Target, the ribosomal processing cysteine protease Prp from the Terrabacteria group: MIRVEIKKNHIKISGHAMFDEYGKDIVCAAVSAIVTTSINGILRIDEKAINYKVSKDELSIDILKDDHVTDVLILNMISLLKDLEKQYSKNIKVNEEV

Starting binder, a nanobody numbered sequentially along its chain: EVQLVESGGGLVQPGGSLRLSCAASGFRFSKFYMGWFRQAPGQEREFVAAISQDGEYTDYSDSAEGRFTISRDNAKNTVYLQMNSLKPEDTGVYFCARFIPLFGSRLAAVWGQGTQVTVSS

Computed backbone of the complex, before any changes:
């Protein structure tokens, strides 16, 4: 199961999608595409807006600047991950701190 | 502008060694995962090796494990691939890449132009 944990200025993505023998790559591929597109997009605009760190099976994002473009791209990323959770609730879980 | 420039390729006999270098410019090199990929004629580009921002985590394809070593020097903005015990199957163009790995994904948005490695008798 992929876990997305969202805090005010910190997002952590961990775990592996666990499926039957068919379709197990679709959720991992979708999460990877959503997240890497978002990080690359933000960093192409401003390399100082975020940091990311990757270890085995975990990626974290630190949000370093409070600017409109970064906020919009992060919200778009989160919205897509939540939509993916609605379709694949056994494979991805999104927990957002209130 | 973001650039990755590979060097160190060449012709080598089976069992030989080569060291590839990739000089990076136009971005904060130490903030990014770096990797090496290769492509033989008529083949898909395949993953060879990856290294984390601080060099503490490395990952290798099955064919590279035990023979190739990836390393980086963040002071020189350079990533290296030491290739030992080279085989004819290692022949191809070797590309340096900047990418963000997640769940085995190896999609890269920034590539070098490549350096040719040829292993033949």
């Amino acid at each position: 199961m992929i876990r997305v944990e969202i805090k005010k200025n910190h997002i952590k993505i961990s775990g592996h999608a666990m499926f039957d023998e068919y379709g197990k790559d679709i959720v991992c591929a979708a999460v990877s595409a959503i997240v890497t597109t978002s990080i690359n997009g933000i960093l192409r605009i401003d390399e100082k807006a975020i940091n990311y760190k990757v270890s085995k099976d975990e990626l974290s994002i630190d949000i370093l600047k409070d600017d409109h473009v970064t906020d919009v791209l992060i919200l778009n990323m989160i919205s897509l991950l939540k939509d993916l959770e609605k379709q694949y609730s056994k494979n991805i879980k999104v927990n957002e701190e209130v | 502008e973001v650039q990755l420039v590979e060097s160190g390729g060449g012709l080598v006999q089976p069992g030989g060694s080569l060291r590839l270098s990739c000089a990076a410019s136009g971005f904060r090199f130490s903030k990014f995962y770096m990797g090496w990929f290769r492509q033989a004629p008529g083949q898909e580009r395949e993953f060879v090796a990856a290294i984390s921002q601080d060099g503490e985590y490395t990952d290798y394809s099955d064919s590279a494990e035990g023979r190739f070593t990836i390393s980086r020097d963040n002071a020189k903005n350079t990533v290296y691939l030491q290739m030992n015990s080279l085989k004819p199957e290692d022949t191809g163009v070797y590309f340096c890449a900047r990418f963000i790995p997640l769940f085995g994904s190896r999609l890269a948005a920034v590539w070098g132009q490549g350096t040719q490695v040829t292993v033949s008798s």

The site combined a helical face with neighbouring strands and loops. From the binder's CDR3, Ile100 lay against target Thr36, Ile39 and Tyr52, Leu102 against target Val31, Ser32, Val35 and Leu59, and Phe103 among target Ile2, Ile13, Ser14, Cys28 and Val31. CDR1 met the target between Leu43 and Val54. All structures and outcomes here were computed, with nothing measured experimentally. Each round was built on and compared with the best design so far, called the reference.

Round 1 swapped tyrosine 33 to phenylalanine and phenylalanine 103 to valine, and predicted binding was greatly impaired. Binder Tyr33 had touched target Val54, while Phe103 had occupied a largely hydrophobic patch. The variant could not be placed reliably. Valine may have been too small for that patch, though the swaps were not separated.

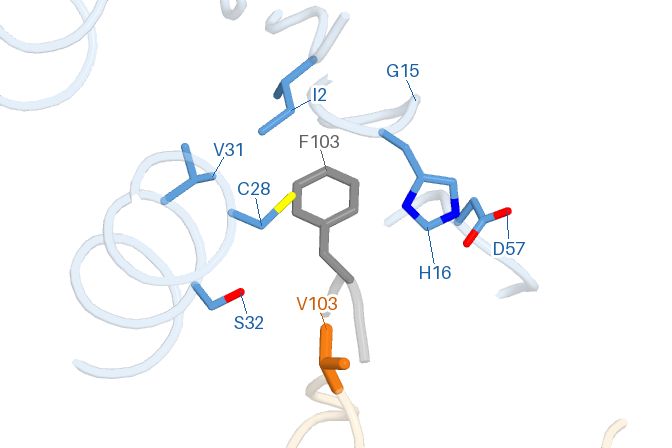
Phenylalanine 103 to valine near target Ile2, Cys28 and Val31, with the old side chain gray, the new one orange and target residues blue. These views use one predicted model apiece and draw its polar contacts as dashes; the description keeps to bonds found in a majority of the models.

When round 2 introduced isoleucine 100 to serine and serine 105 to alanine, binding was predicted to weaken sharply. No trustworthy complex emerged. Binder Ser105 had only grazed target Ser32, so the likelier cost was losing isoleucine's hydrophobic contact with target Ile39 and Tyr52.

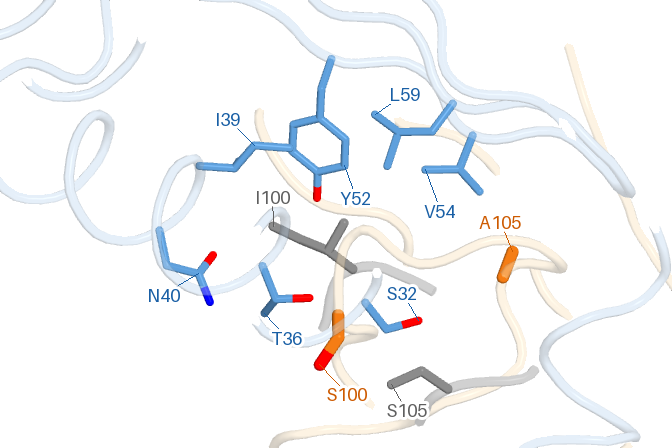
Isoleucine 100 to serine and serine 105 to alanine, with target Ser32, Thr36, Ile39 and Tyr52.

In round 3, glutamate 56 to aspartate appeared highly beneficial to modelled binding. The glutamate had no stable partner, whereas aspartate formed a salt bridge with target Lys53. Being one methylene shorter, it may have held the same charge in a better place. Binder Tyr33 and Phe47 also gained contact with target Phe19. This variant became the reference.

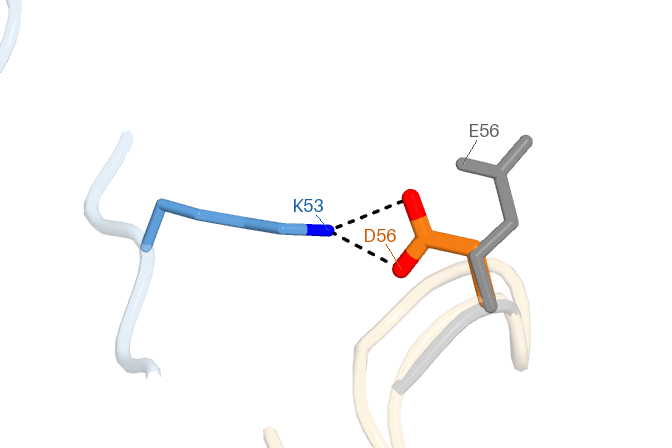
Glutamate 56 to aspartate, with target Lys53.

Under round 4's swap, alanine 50 to phenylalanine, predicted binding was much poorer. Either residue touched target Phe19, but binder Phe47 now lost that contact, and binder Tyr57 came away from target Ser55 and Lys56. The added ring probably crowded its neighbours.

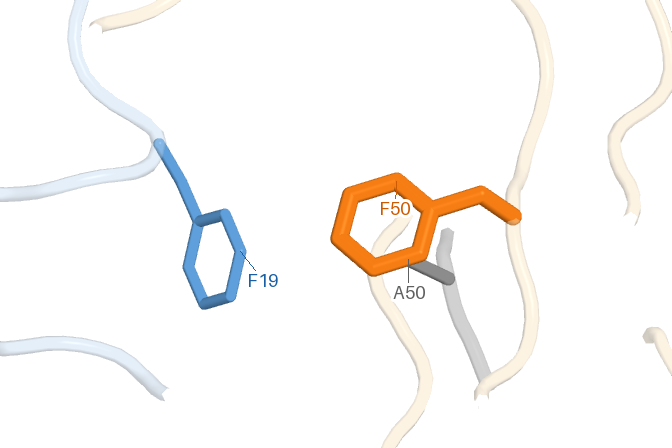
Alanine 50 to phenylalanine, with target Phe19.

With isoleucine 100 to tryptophan and glycine 104 to methionine introduced in round 5, binding was expected to fall steeply. Binder Ile100 had rested on the target helix, and Gly104 had made backbone hydrogen bonds with target Met18 and Asp20. The variant had no dependable pose, perhaps because one or both positions lacked room for the extra bulk.

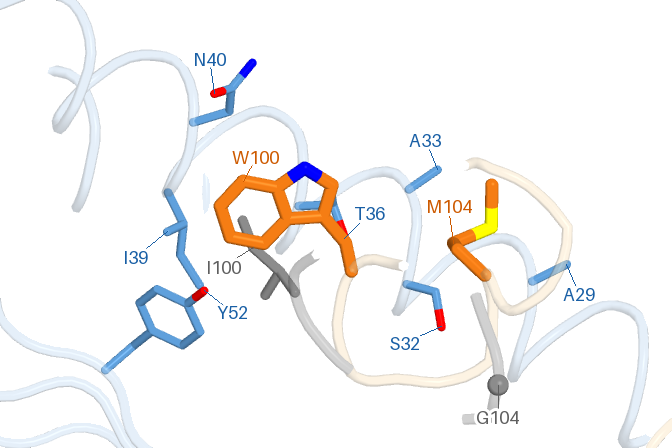
Isoleucine 100 to tryptophan and glycine 104 to methionine, with target Ala29, Ser32, Thr36 and Tyr52.

Round 6, phenylalanine 32 to tryptophan with isoleucine 100 to lysine, appeared very detrimental to computed binding. Binder Phe32 had leaned on target Leu43, and the new arrangement was uncertain. Lysine would bring a charge against target Ile39 and Tyr52, where burial should be costly, although the larger ring could also have contributed.

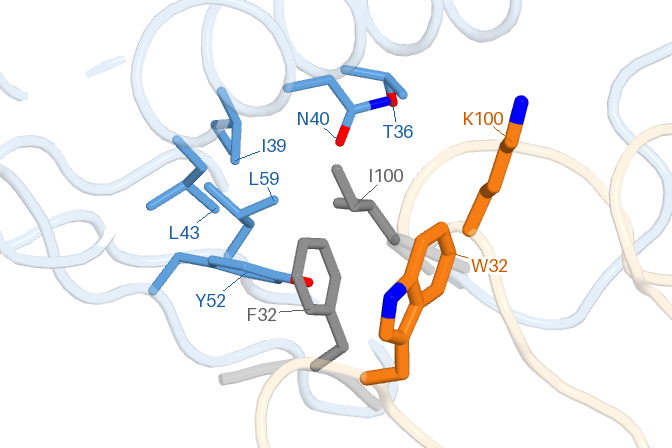
Isoleucine 100 to lysine and phenylalanine 32 to tryptophan, with target Ile39, Leu43 and Tyr52.

Round 7 made phenylalanine 32 to leucine and leucine 102 to serine, and predicted binding was severely impaired. No convincing pose was found. Binder Leu102 had nestled among target Met18, Val31, Val35 and Leu59. Serine could in principle keep its backbone hydrogen bonds, but would probably leave that greasy space unfilled. The share owed to binder position 32 was unclear.

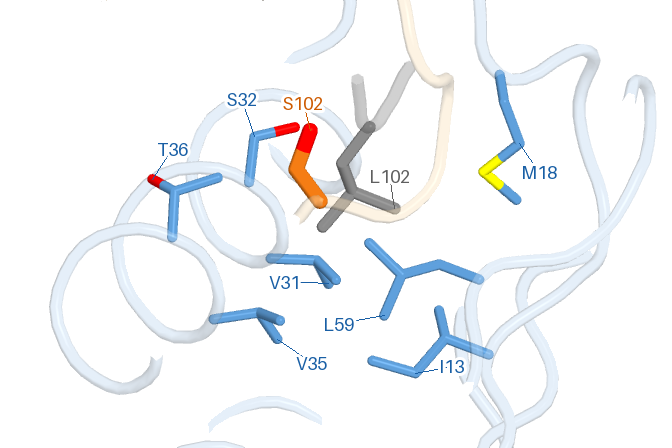
Leucine 102 to serine, with target Met18, Val31, Val35 and Leu59.

When alanine 50 to tyrosine and leucine 102 to threonine went in for round 8, modelled binding weakened greatly. Threonine touched and hydrogen-bonded to target Thr36, but gave up leucine's broad packing and its backbone bonds to target Met18 and Ser32. Binder Tyr50 also failed to keep alanine's contact with target Phe19. The new polar contact apparently fell well short of compensating.

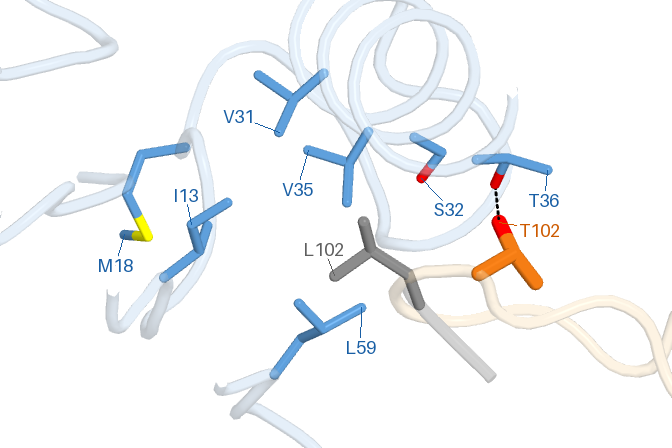
Leucine 102 to threonine, with target Met18, Ser32, Val35 and Thr36.

In round 9, arginine 28 to aspartate plus isoleucine 100 to tryptophan looked strongly detrimental to predicted binding. The binder's placement was unresolved. Its Arg28 had lain against target Glu47, which could repel an aspartate, and tryptophan may again have been too large for the helical face.

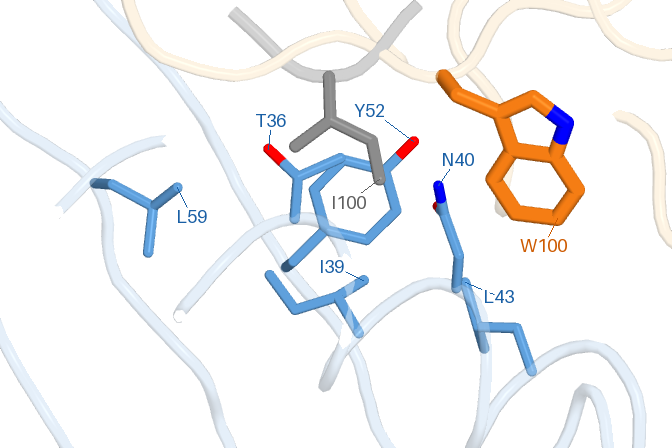
Isoleucine 100 to tryptophan, with target Thr36, Ile39, Asn40 and Tyr52.

Under phenylalanine 27 to asparagine and tyrosine 57 to glutamate in round 10, computed binding was far worse. Binder position 27 had little contact either way. Binder Tyr57, however, had packed against target Phe19 and Ser55 and hydrogen-bonded to the backbone of Lys56, while glutamate merely brushed that strand. Losing the aromatic side chain seemed the likelier cause.

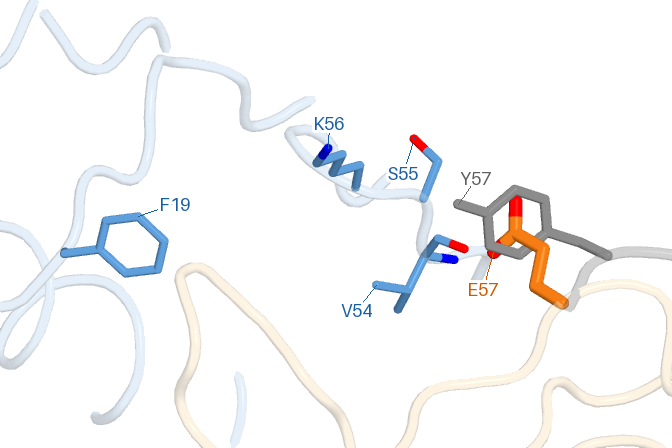
Tyrosine 57 to glutamate, with target Phe19, Val54, Ser55 and Lys56.

Once round 11 introduced tyrosine 33 to asparagine and glycine 104 to asparagine, binding was predicted to drop substantially. Binder Asn33 hydrogen-bonded to target Tyr52 and still touched Val54, but lacked the ring's packing against target Phe19 and Tyr52. Binder Asn104 lost glycine's backbone bonds. Either loss could have mattered.

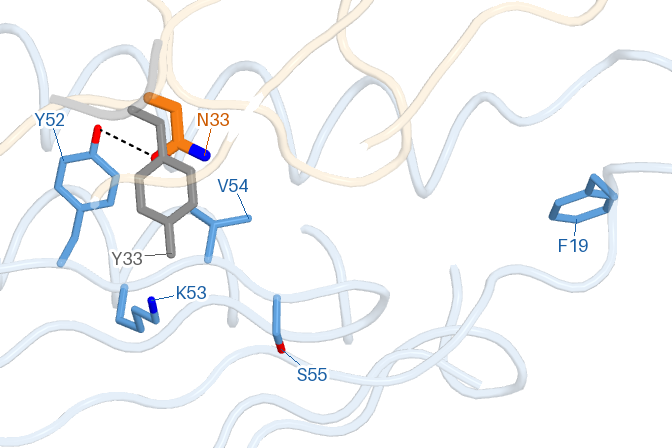
Tyrosine 33 to asparagine, with target Phe19, Tyr52 and Val54.

Round 12's swaps, phenylalanine 32 to methionine and phenylalanine 99 to tyrosine, appeared very harmful to modelled binding. The old rings had touched target Leu43 and Phe19, respectively. Without a credible pose for the variant, the contacts did not explain why such modest changes cost so much.

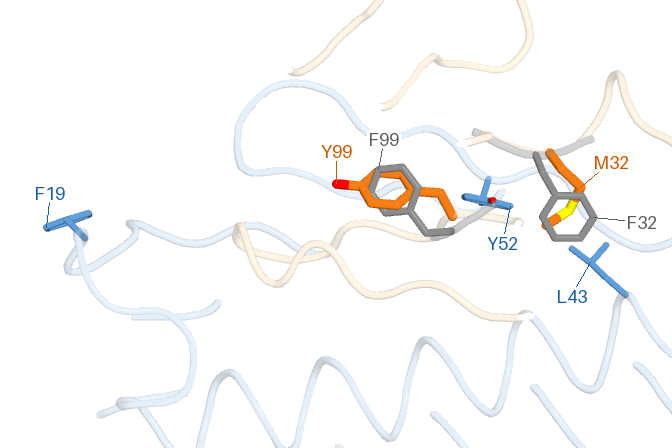
Phenylalanine 32 to methionine and phenylalanine 99 to tyrosine, with target Phe19, Leu43 and Tyr52.

With proline 101 to isoleucine alone in round 13, predicted binding was heavily impaired. Proline had sat against target Phe19 and Val54, and the variant gave no reliable complex. A side chain branched close to the backbone may have disturbed the loop between binder Ile100 and Leu102.

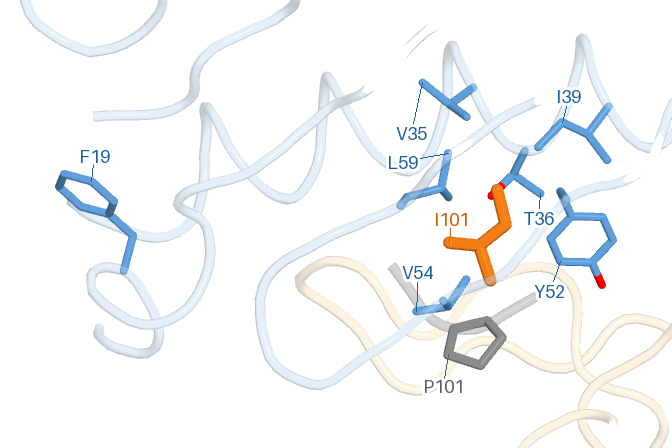
Proline 101 to isoleucine, with target Phe19, Tyr52, Val54 and Leu59.

When round 14 combined alanine 50 to phenylalanine with glycine 104 to asparagine, binding was expected to weaken. Asparagine kept the backbone bond to target Met18 and touched Phe19, but lost the bond to target Asp20. Binder Phe50 met target Phe19 while binder Tyr33 and Phe47 lost it. The setback was smaller than with Phe50 alone, suggesting that asparagine was tolerable in this setting.

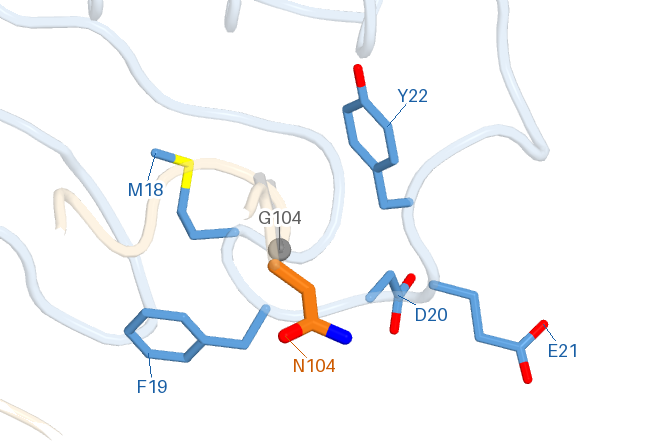
Glycine 104 to asparagine, with target Met18, Phe19 and Asp20.

In round 15, arginine 28 to tyrosine with tyrosine 33 to phenylalanine appeared beneficial to predicted binding. Binder Tyr28 lay across target Glu47 and Lys48 and made a backbone hydrogen bond to Glu47. A neutral ring may have suited that lysine's surroundings better than arginine did. Binder Phe33 kept the ring contacts, giving up a hydrogen bond to the backbone of target Val54, which pointed to Val103 as the main problem in round 1. Although binder Asp56 lost its salt bridge, the pair was carried forward in the new reference.

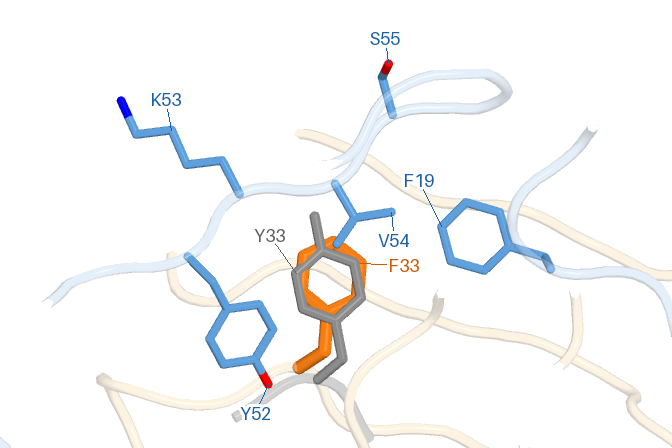
Tyrosine 33 to phenylalanine, with target Phe19, Tyr52 and Val54.

Under round 16's phenylalanine 33 to tryptophan and glycine 104 to proline, modelled binding was greatly reduced. Tryptophan retained the existing contacts. Proline, which has no amide hydrogen, lost the backbone bond to target Met18 and lay against target Gly23, Cys28 and Ala29 instead. That made it a plausible culprit, though binder Phe47 and Ala50 also lost target Phe19, which either swap might have caused.

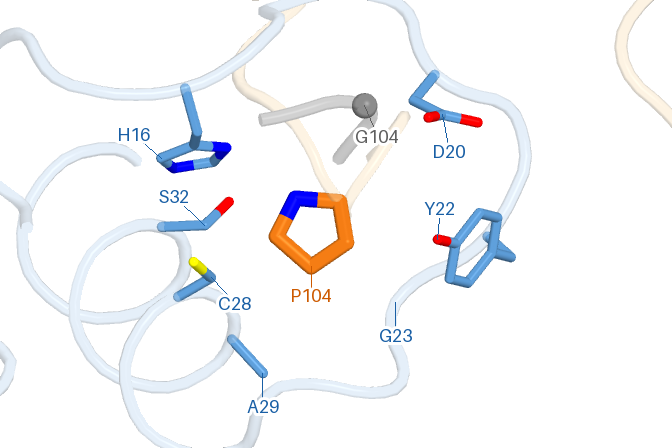
Glycine 104 to proline, with target Gly23, Cys28 and Ala29.

When round 17 introduced phenylalanine 32 to histidine and proline 101 to glutamine, binding was predicted to improve. Histidine gave up target Leu43 but stayed against Tyr52 and added a hydrogen bond to it, as a polar ring can. Glutamine only skimmed target Val54 and Leu59. Binder Phe103 gained target Gly15, while binder Phe33 lost packing with target Phe19 and Tyr52. These mixed changes did not clearly explain the gain or credit either swap, and both were kept.

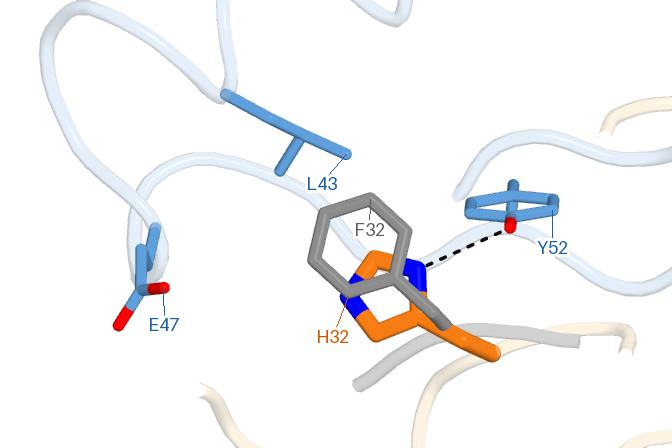
Phenylalanine 32 to histidine, with target Leu43, Glu47 and Tyr52.

That variant was the best overall, carrying Tyr28, His32, Phe33, Asp56 and Gln101. Its interface was modelled with confidence, and its predicted binding was far better than the start's.

Final sequence: EVQLVESGGGLVQPGGSLRLSCAASGFYFSKHFMGWFRQAPGQEREFVAAISQDGDYTDYSDSAEGRFTISRDNAKNTVYLQMNSLKPEDTGVYFCARFIQLFGSRLAAVWGQGTQVTVSS

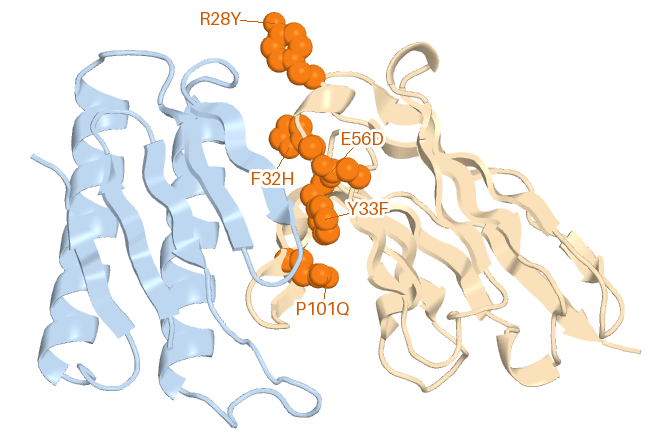
The final complex, with the target pale blue, the binder pale orange and side chains that differ from the start as orange spheres.

For this target, the predictions favored a hydrophobic core in CDR3: Ile100 against target Thr36, Ile39 and Tyr52, Leu102 against target Ser32 and Val35, and Phe103 in the patch around target Ile13 and Cys28. Every variant that altered one of these fared far worse, though each also carried another swap.

Around that core they favored rings on the binder: tyrosine at 28 against target Glu47 and Lys48, histidine at 32 beside target Tyr52, phenylalanine at 33 over target Val54, and tyrosine at 57 along target Ser55 and Lys56. The shorter acid at binder position 56 was the only gain traced to a single swap, even though its salt bridge did not persist.

On the binder, the predictions argued against small polar residues at 100 and 102, charge or great bulk at 100, a smaller side chain at 103, and large rings at 50. Position 101 accepted proline, or glutamine alongside His32, but not isoleucine, and glycine remained the safest choice at 104.